User: A lone proline, in a loop between two helices, marks a site on the DUF4351 domain-containing protein from Nocardia.

The target sequence, possibly a single domain of that protein, is: MTGADRLRAEGRVEGRVEGRAEGRVEGEAKVLIRQITRKFGIPSAQVADTVRSAGTAQLELWADRILTATTLDEIFAP

The starting design, a 79-residue minibinder, is: MSEEEKAVSALLEVMDAFKEYLKKEGKEESSILEVKVVEETEDRIVAYIKADVDGEIRYYKAIVYKNGNMEVEEVDSLQ

A model of the two together, with the target as the first chain:
């Protein structure tokens, strides 16, 4: 089996996994934005962009913090 | 859907459409700084956008139609 054959097979599998991961991250961001809106009101464009640009680990951290946060700054703190 | 959820949905729709505009212009590294939705109807959303485009602050008027079309005009240069 040549390297070209393996790359083609791996590329097809990677493509499906990456597409699903992007969908899940996009869904997590949408949920977090909805939670922010319900708790703090309509977010600024910058807050919305920050959430939509974040990866899964960051989104899950912020989703945990929002449970107890009293300000948006508490959610997004380093 | 509540009025707050409708407002957030409009904000996100404008941001998505404007990011596609930036991508087509080769400016996908730009940052959206502010979006002010000034009109939302069944047919369209009208908003003003402040963005950092290639290190310069620029202002736009965007009309995002519900049928998927969008019109973008830079307004800073038309004073």

How do they fit together?

Advisor: The structures and all effects on binding come from prediction, so they are plausible estimates rather than measurements. Along the binder's first helix, Ala7 and Val8 rest against target Ile42, next to that proline, Pro43, while Leu12 and Met15 lie on the flanking helices. Binder Glu5, Asp16 and Lys19 form salt bridges with target Arg34, Arg52 and Asp49, respectively. Each trial changes the best binder so far, the current lead, and is compared with it.

User: What happens in the first trial, with p.Glu4Tyr and p.Ile32Leu?

Advisor: Glu4, in the first helix, grazes target Thr37, Gly41 and Ile42, and Ile32, in the first strand, grazes target Ala45, Gln46 and Asp49. The pair comes out behind in the prediction. No reliable pose emerges, so the contacts cannot explain the loss.

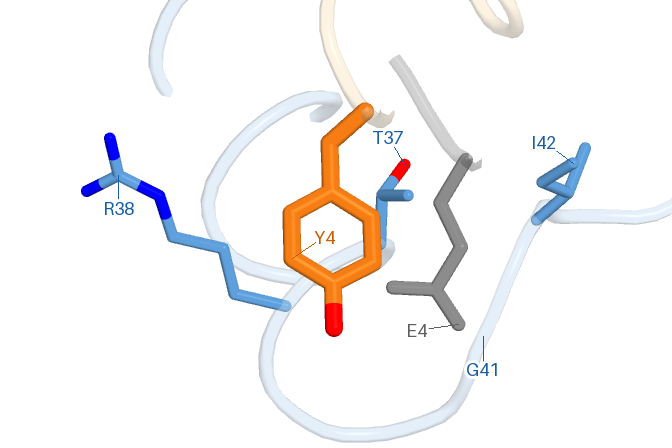
The p.Glu4Tyr change, with the old side chain gray, the new one orange, and target Thr37, Arg38, Gly41 and Ile42 blue. Only one of the repeated predictions is pictured each time, with dashes for its possible hydrogen bonds; the text follows the consensus of the predictions, so the two can differ.

User: What about p.Leu11Ile with p.Leu12Met?

Advisor: Both sit in the first helix, where Leu11 brushes target Pro43, Ala45 and Ala48, and Leu12 lies against target Ile33 and Arg52. The modelled interaction gets much weaker, and the binder's placement becomes uncertain. Isoleucine branches near the backbone and methionine is more flexible than leucine, so either might disturb the fit.

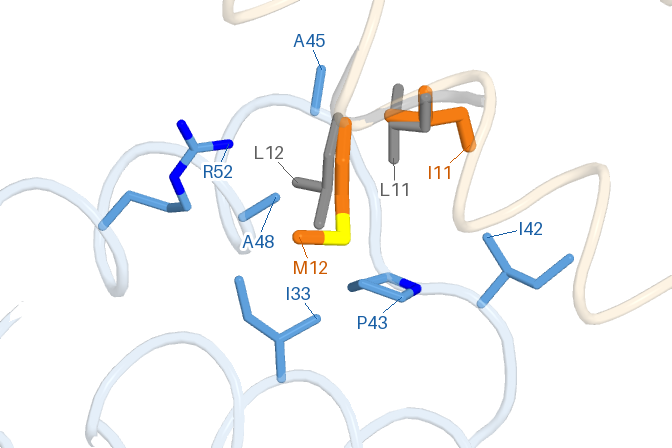
Changes p.Leu11Ile and p.Leu12Met on the earlier pose, near target Ile33, Pro43, Ala48 and Arg52.

User: And p.Glu34Gly alone?

Advisor: Binder Glu34, in the first strand, only skims target Ala45. The change is computed to be unfavorable, with no dependable pose. Glycine's backbone freedom may loosen the strand.

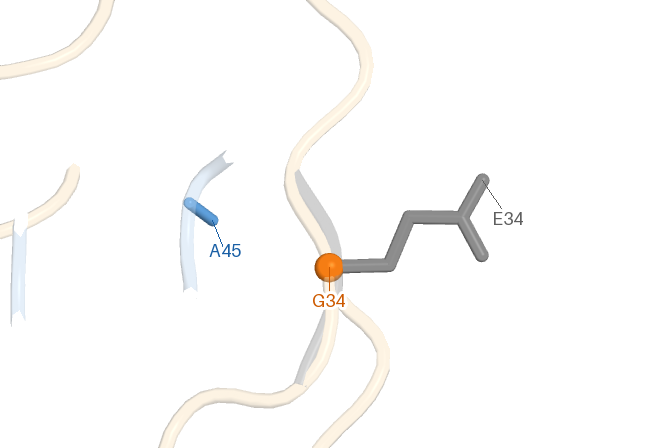
The p.Glu34Gly change beside target Ala45.

User: How do p.Val8Tyr and p.Leu11Val fare?

Advisor: Val8 nestles against target Thr37 and Ile42, while Leu11 lightly meets target Pro43, Ala45 and Ala48. This trial is expected to reduce affinity greatly. The new contacts are unresolved, but tyrosine may be too large for valine's space, or Val11 too short to reach the target.

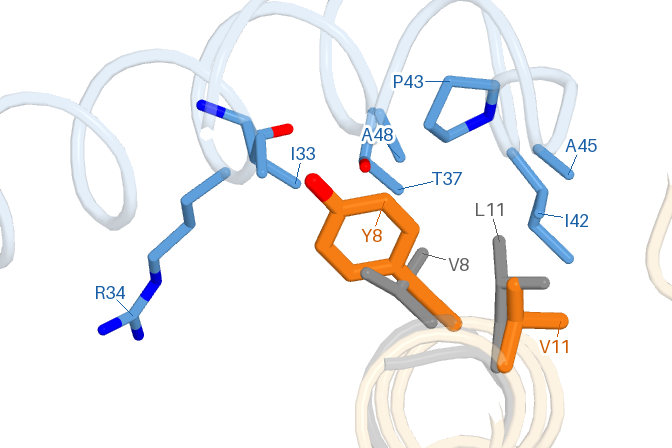
Changes p.Val8Tyr and p.Leu11Val, with target Thr37, Ile42, Pro43 and Ala48.

User: What does p.Asp16Tyr do?

Advisor: Asp16, on the first helix, pairs with target Arg52. Its replacement is predicted to be strongly deleterious, leaving no convincing pose. Tyrosine lacks the negative charge, so this single change suggests that the salt bridge matters, although the ring's bulk could also hurt.

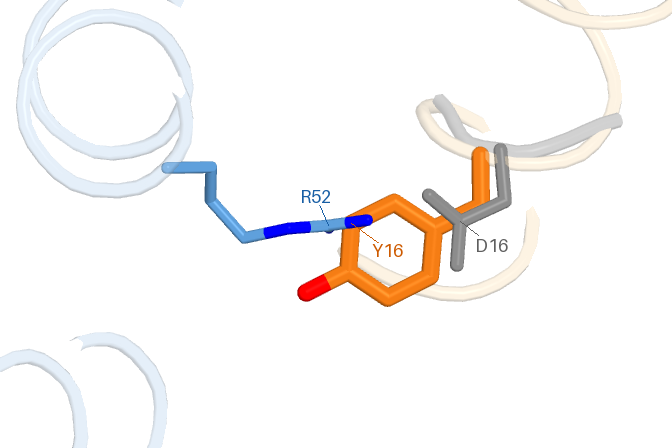
The p.Asp16Tyr change next to target Arg52.

User: Suppose p.Ala7Tyr comes with p.Glu34Trp?

Advisor: Helix residue Ala7 sits against target Ile42, and strand residue Glu34 just reaches target Ala45. The variant comes out far behind in the prediction and cannot be placed with confidence. Either large ring might crowd the interface.

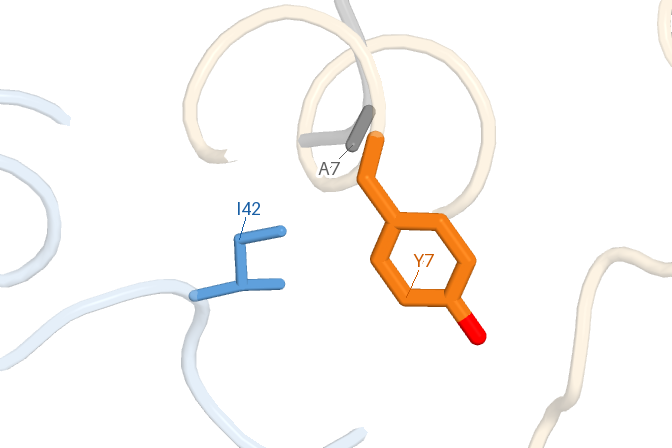
The p.Ala7Tyr change beside target Ile42.

User: What of p.Met15Phe and p.Ile32Val?

Advisor: Met15, in the first helix, covers target Ala45, Ala48 and Asp49, with Ile32 at the fringe of that patch. Together the changes are computed to be highly unfavorable. Without a trustworthy pose, one guess is that a rigid ring fits these alanines less well than pliable methionine, though the shorter Val32 may contribute.

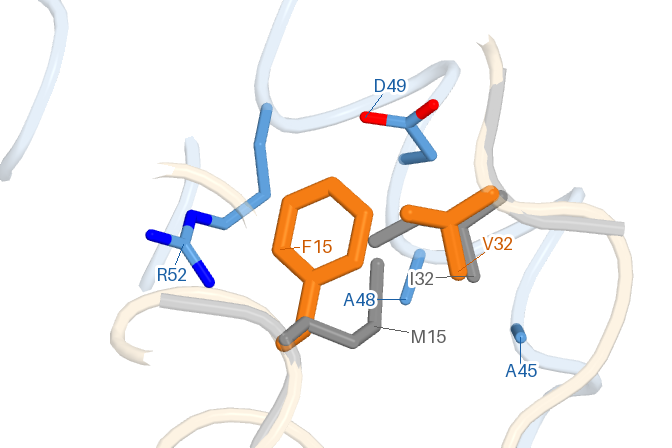
Changes p.Met15Phe and p.Ile32Val near target Ala45, Ala48, Asp49 and Arg52.

User: And p.Leu12Asp with p.Val35Tyr?

Advisor: Leu12 leans on target Ile33 and Arg52, and Val35, in the first strand, on target Ala45. Predicted affinity drops sharply, and no clear arrangement emerges. Despite the nearby arginine, burying aspartate against isoleucine is probably costly, and the tyrosine could also be too bulky.

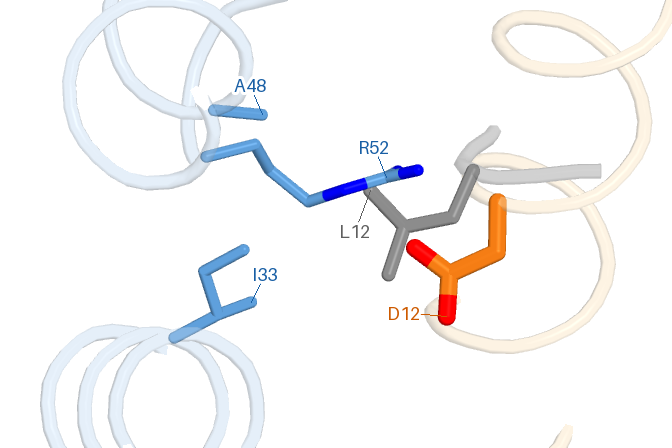
The p.Leu12Asp change among target Ile33, Ala48 and Arg52.

User: How about p.Ala7Met and p.Val8Phe?

Advisor: These small helix neighbors both touch target Ile42, and Val8 also meets target Thr37. The modelled interaction becomes far weaker. The pose is uncertain, but larger side chains here may hold the helix away from the target.

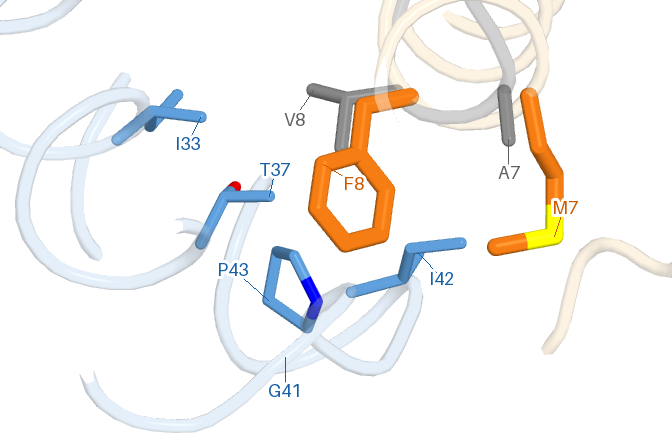
Changes p.Ala7Met and p.Val8Phe, with target Ile33, Thr37, Ile42 and Pro43.

User: What follows from p.Leu33Glu?

Advisor: Binder Leu33, in the first strand, makes glancing contact with target Ala45 and Gln46. The change is predicted to be roughly neutral, so the starting design remains the current lead. The glutamate gains a hydrogen bond to target Gln46, which may merely replace bonds to water.

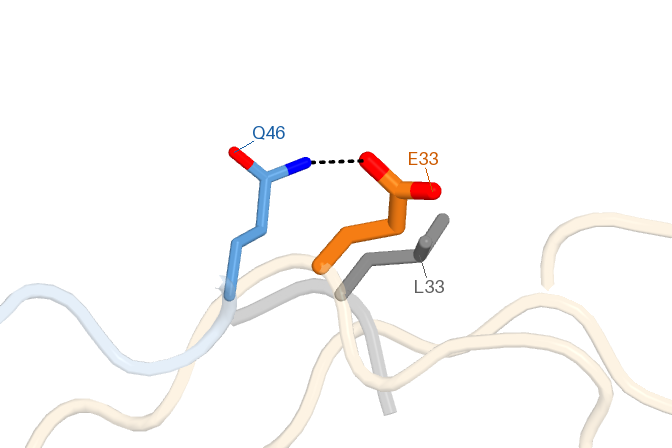
The p.Leu33Glu change beside target Gln46.

User: And p.Met15Lys with p.Leu33Gln?

Advisor: Met15 lies over target Ala45, Ala48 and Asp49, while Leu33 skims target Ala45 and Gln46. The pair is expected to reduce affinity severely, and its placement is unreliable. Since position 33 tolerates glutamate, the likelier cause is lysine's charge over the alanines, though it is not tested alone.

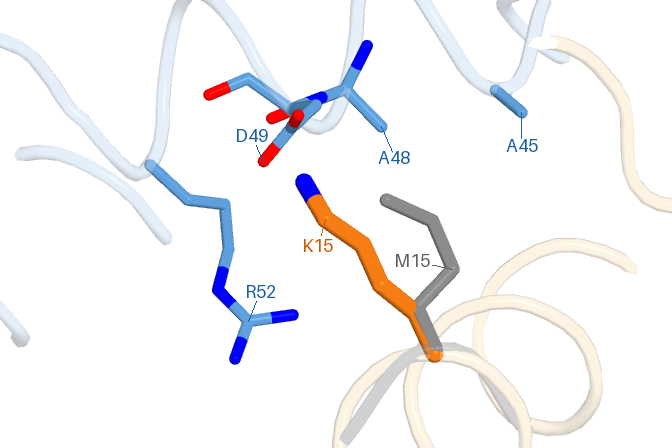
The p.Met15Lys change near target Ala45, Ala48, Asp49 and Arg52.

User: What if p.Leu12Asp and p.Met15Phe are combined?

Advisor: Leu12 contacts target Ile33 and Arg52, and Met15 contacts target Ala45, Ala48 and Asp49. The combination falls far behind in the prediction, without a settled pose. Both changes recur with a new partner and a similar result, which hints that this nonpolar stretch is sensitive but isolates neither.

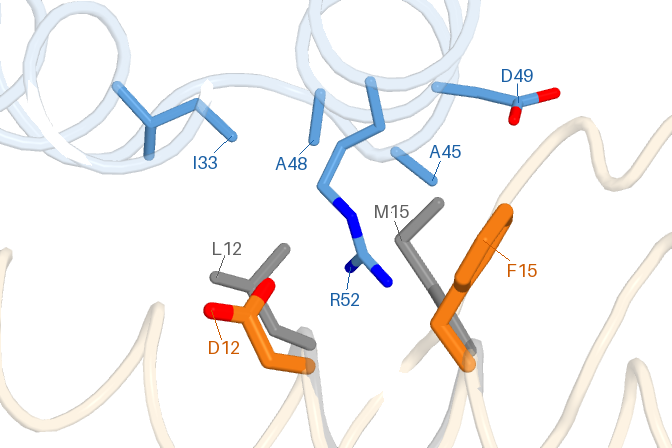
Changes p.Leu12Asp and p.Met15Phe, with target Ile33, Ala45, Ala48 and Arg52.

User: What comes of p.Val8Gln and p.Asp16Phe?

Advisor: Val8 touches target Thr37 and Ile42, and Asp16 bridges to target Arg52. This trial is predicted to be very deleterious, and its contacts cannot be assigned. Losing the salt bridge may suffice, judging by p.Asp16Tyr, so glutamine's own effect is unknown.

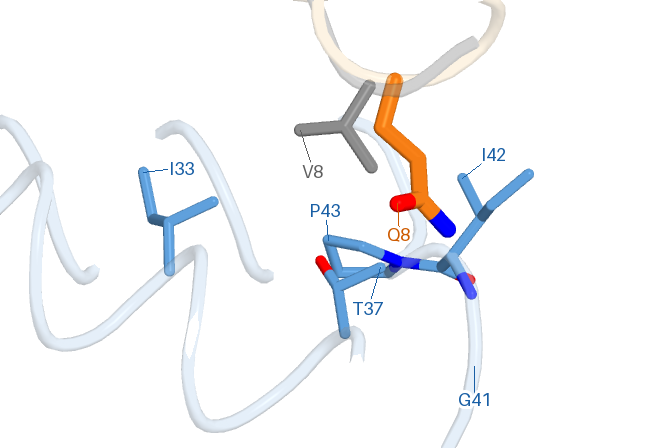
The p.Val8Gln change near target Ile33, Thr37, Ile42 and Pro43.

User: How do p.Ser9Asp and p.Leu11Phe fare?

Advisor: In the first helix, Ser9 has no lasting target contact, and Leu11 only brushes target Pro43, Ala45 and Ala48. The modelled interaction gets stronger, and this variant becomes the current lead. Asp9 forms a salt bridge with target Lys30, while Phe11 settles against target Ile42, Pro43 and Ala48. Aromatic rings often stack well on proline, but either change could supply the gain.

The pose also shifts. Binder Val8 trades target Ile42 for Arg34, binder Met15 leaves target Asp49, and binder Val35 leaves target Ala45.

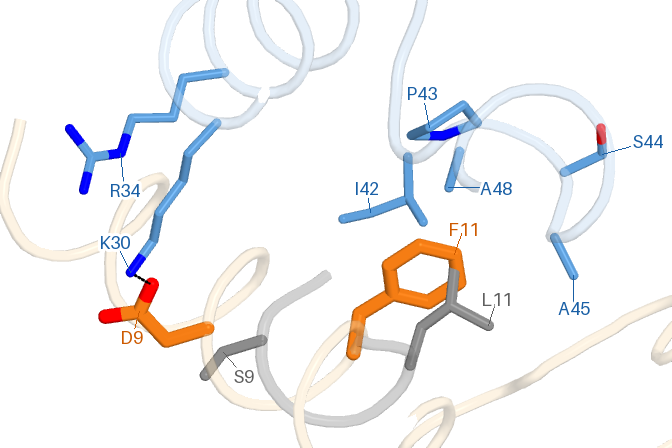
Changes p.Ser9Asp and p.Leu11Phe, with target Lys30, Arg34, Ile42, Pro43 and Ala48.

User: What does p.Ile32Leu do on that background?

Advisor: Binder Ile32 now rests on target Ala45. The change is computed to be favorable and is carried forward. Leu32 itself only grazes target Ala45 and Gln46, but its neighbor Leu33 gains a backbone-to-backbone hydrogen bond with that alanine and lies against the glutamine. Leucine may let the strand sit closer. Its different showing in the first trial could reflect either p.Glu4Tyr or the earlier pose.

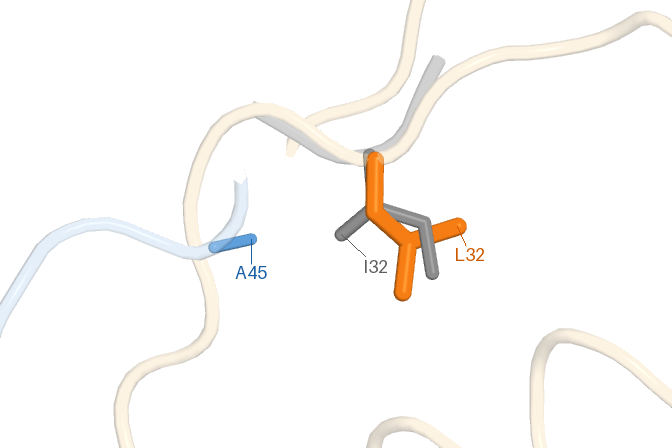
The p.Ile32Leu change beside target Ala45.

User: And p.Phe11His with p.Leu33Ala?

Advisor: Phe11 covers target Ile42, Pro43 and Ala48, while Leu33 bonds to the backbone of target Ala45 and rests on target Gln46. A large loss of affinity is expected, and no pose is well supported. Histidine is smaller and more polar, which probably suits that patch poorly. Alanine could keep the backbone bond but offers less packing surface.

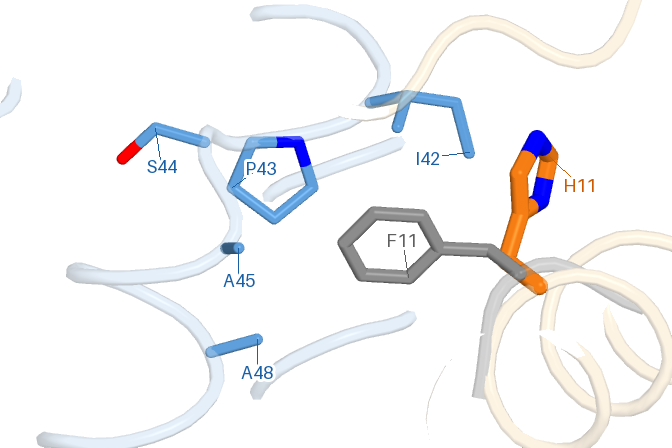
The p.Phe11His change near target Ile42, Pro43, Ala45 and Ala48.

User: What about p.Val8Leu and p.Phe11Trp?

Advisor: Val8 now fits among target Ile33, Arg34 and Thr37, and Phe11 against target Ile42, Pro43 and Ala48. The variant comes out far behind the current lead in the prediction, with its position in doubt. Both replacements are hydrophobic but larger, so crowding at either spot is plausible.

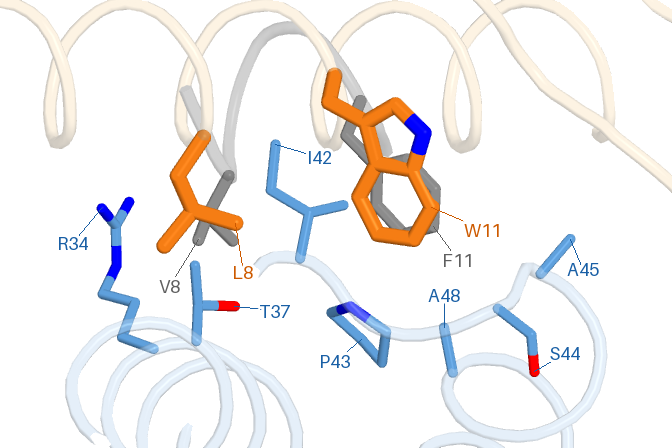
Changes p.Val8Leu and p.Phe11Trp, with target Arg34, Thr37, Ile42, Pro43 and Ala48.

User: What happens with p.Glu5Asp and p.Ile49Val?

Advisor: Glu5, in the first helix, lies along target Arg34 and forms a salt bridge with it. Binder Ile49, in the second strand, has no consistent target contact. The pair is expected to enhance affinity and joins the current lead.

Asp5 keeps both interactions with target Arg34 and adds a bridge to target Arg38, which loses its bridge to binder Glu4. Binder Asp9 now also pairs with target Arg34, and binder Leu12 reaches target Lys30. The shorter acid may organize this charged cluster better. Val49 still makes no regular contact, but an indirect effect through the fold remains possible.

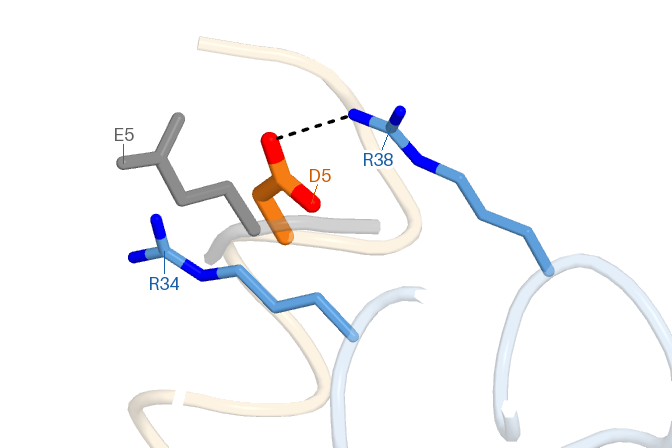
The p.Glu5Asp change beside target Arg34 and Arg38.

User: Which design is best overall?

Advisor: It carries p.Glu5Asp, p.Ser9Asp, p.Leu11Phe, p.Ile32Leu and p.Ile49Val. It comes out far ahead of the start in the prediction, with a confidently modelled interface.

Its sequence is: MSEEDKAVDAFLEVMDAFKEYLKKEGKEESSLLEVKVVEETEDRIVAYVKADVDGEIRYYKAIVYKNGNMEVEEVDSLQ

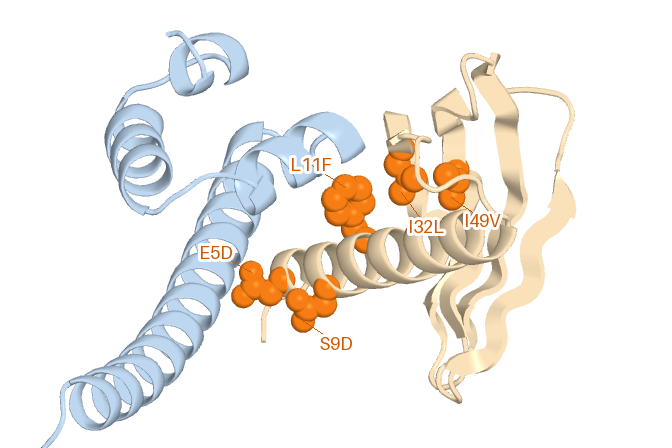
The whole final complex, with the target pale blue, the binder pale orange, and side chains that differ from the start as orange spheres.

User: So what does this target want from a binder?

Advisor: The predictions favor a helix with a closely fitted nonpolar face bordered by complementary charges. Binder Asp5 and Asp9 meet the target's basic cluster of Lys30, Arg34 and Arg38. Farther along, binder Asp16 and Lys19 pair with target Arg52 and Asp49.

On the nonpolar face, they favor a small valine at position 8 against target Ile33, Arg34 and Thr37, and phenylalanine at 11 over target Pro43. Leucine at 12 lies against target Lys30 and Arg52, and flexible methionine at 15 covers target Ala45 and Ala48. Beside the helix, leucine at 32 appears to help the binder's backbone at 33 bond to target Ala45.

The predictions argue against tyrosine in place of binder Asp16 and glycine at strand position 34. Less certainly, because those changes come in pairs, they also discourage extra bulk at 7 and 8, charge at 12 or 15, a ring at 15, and histidine or tryptophan at 11.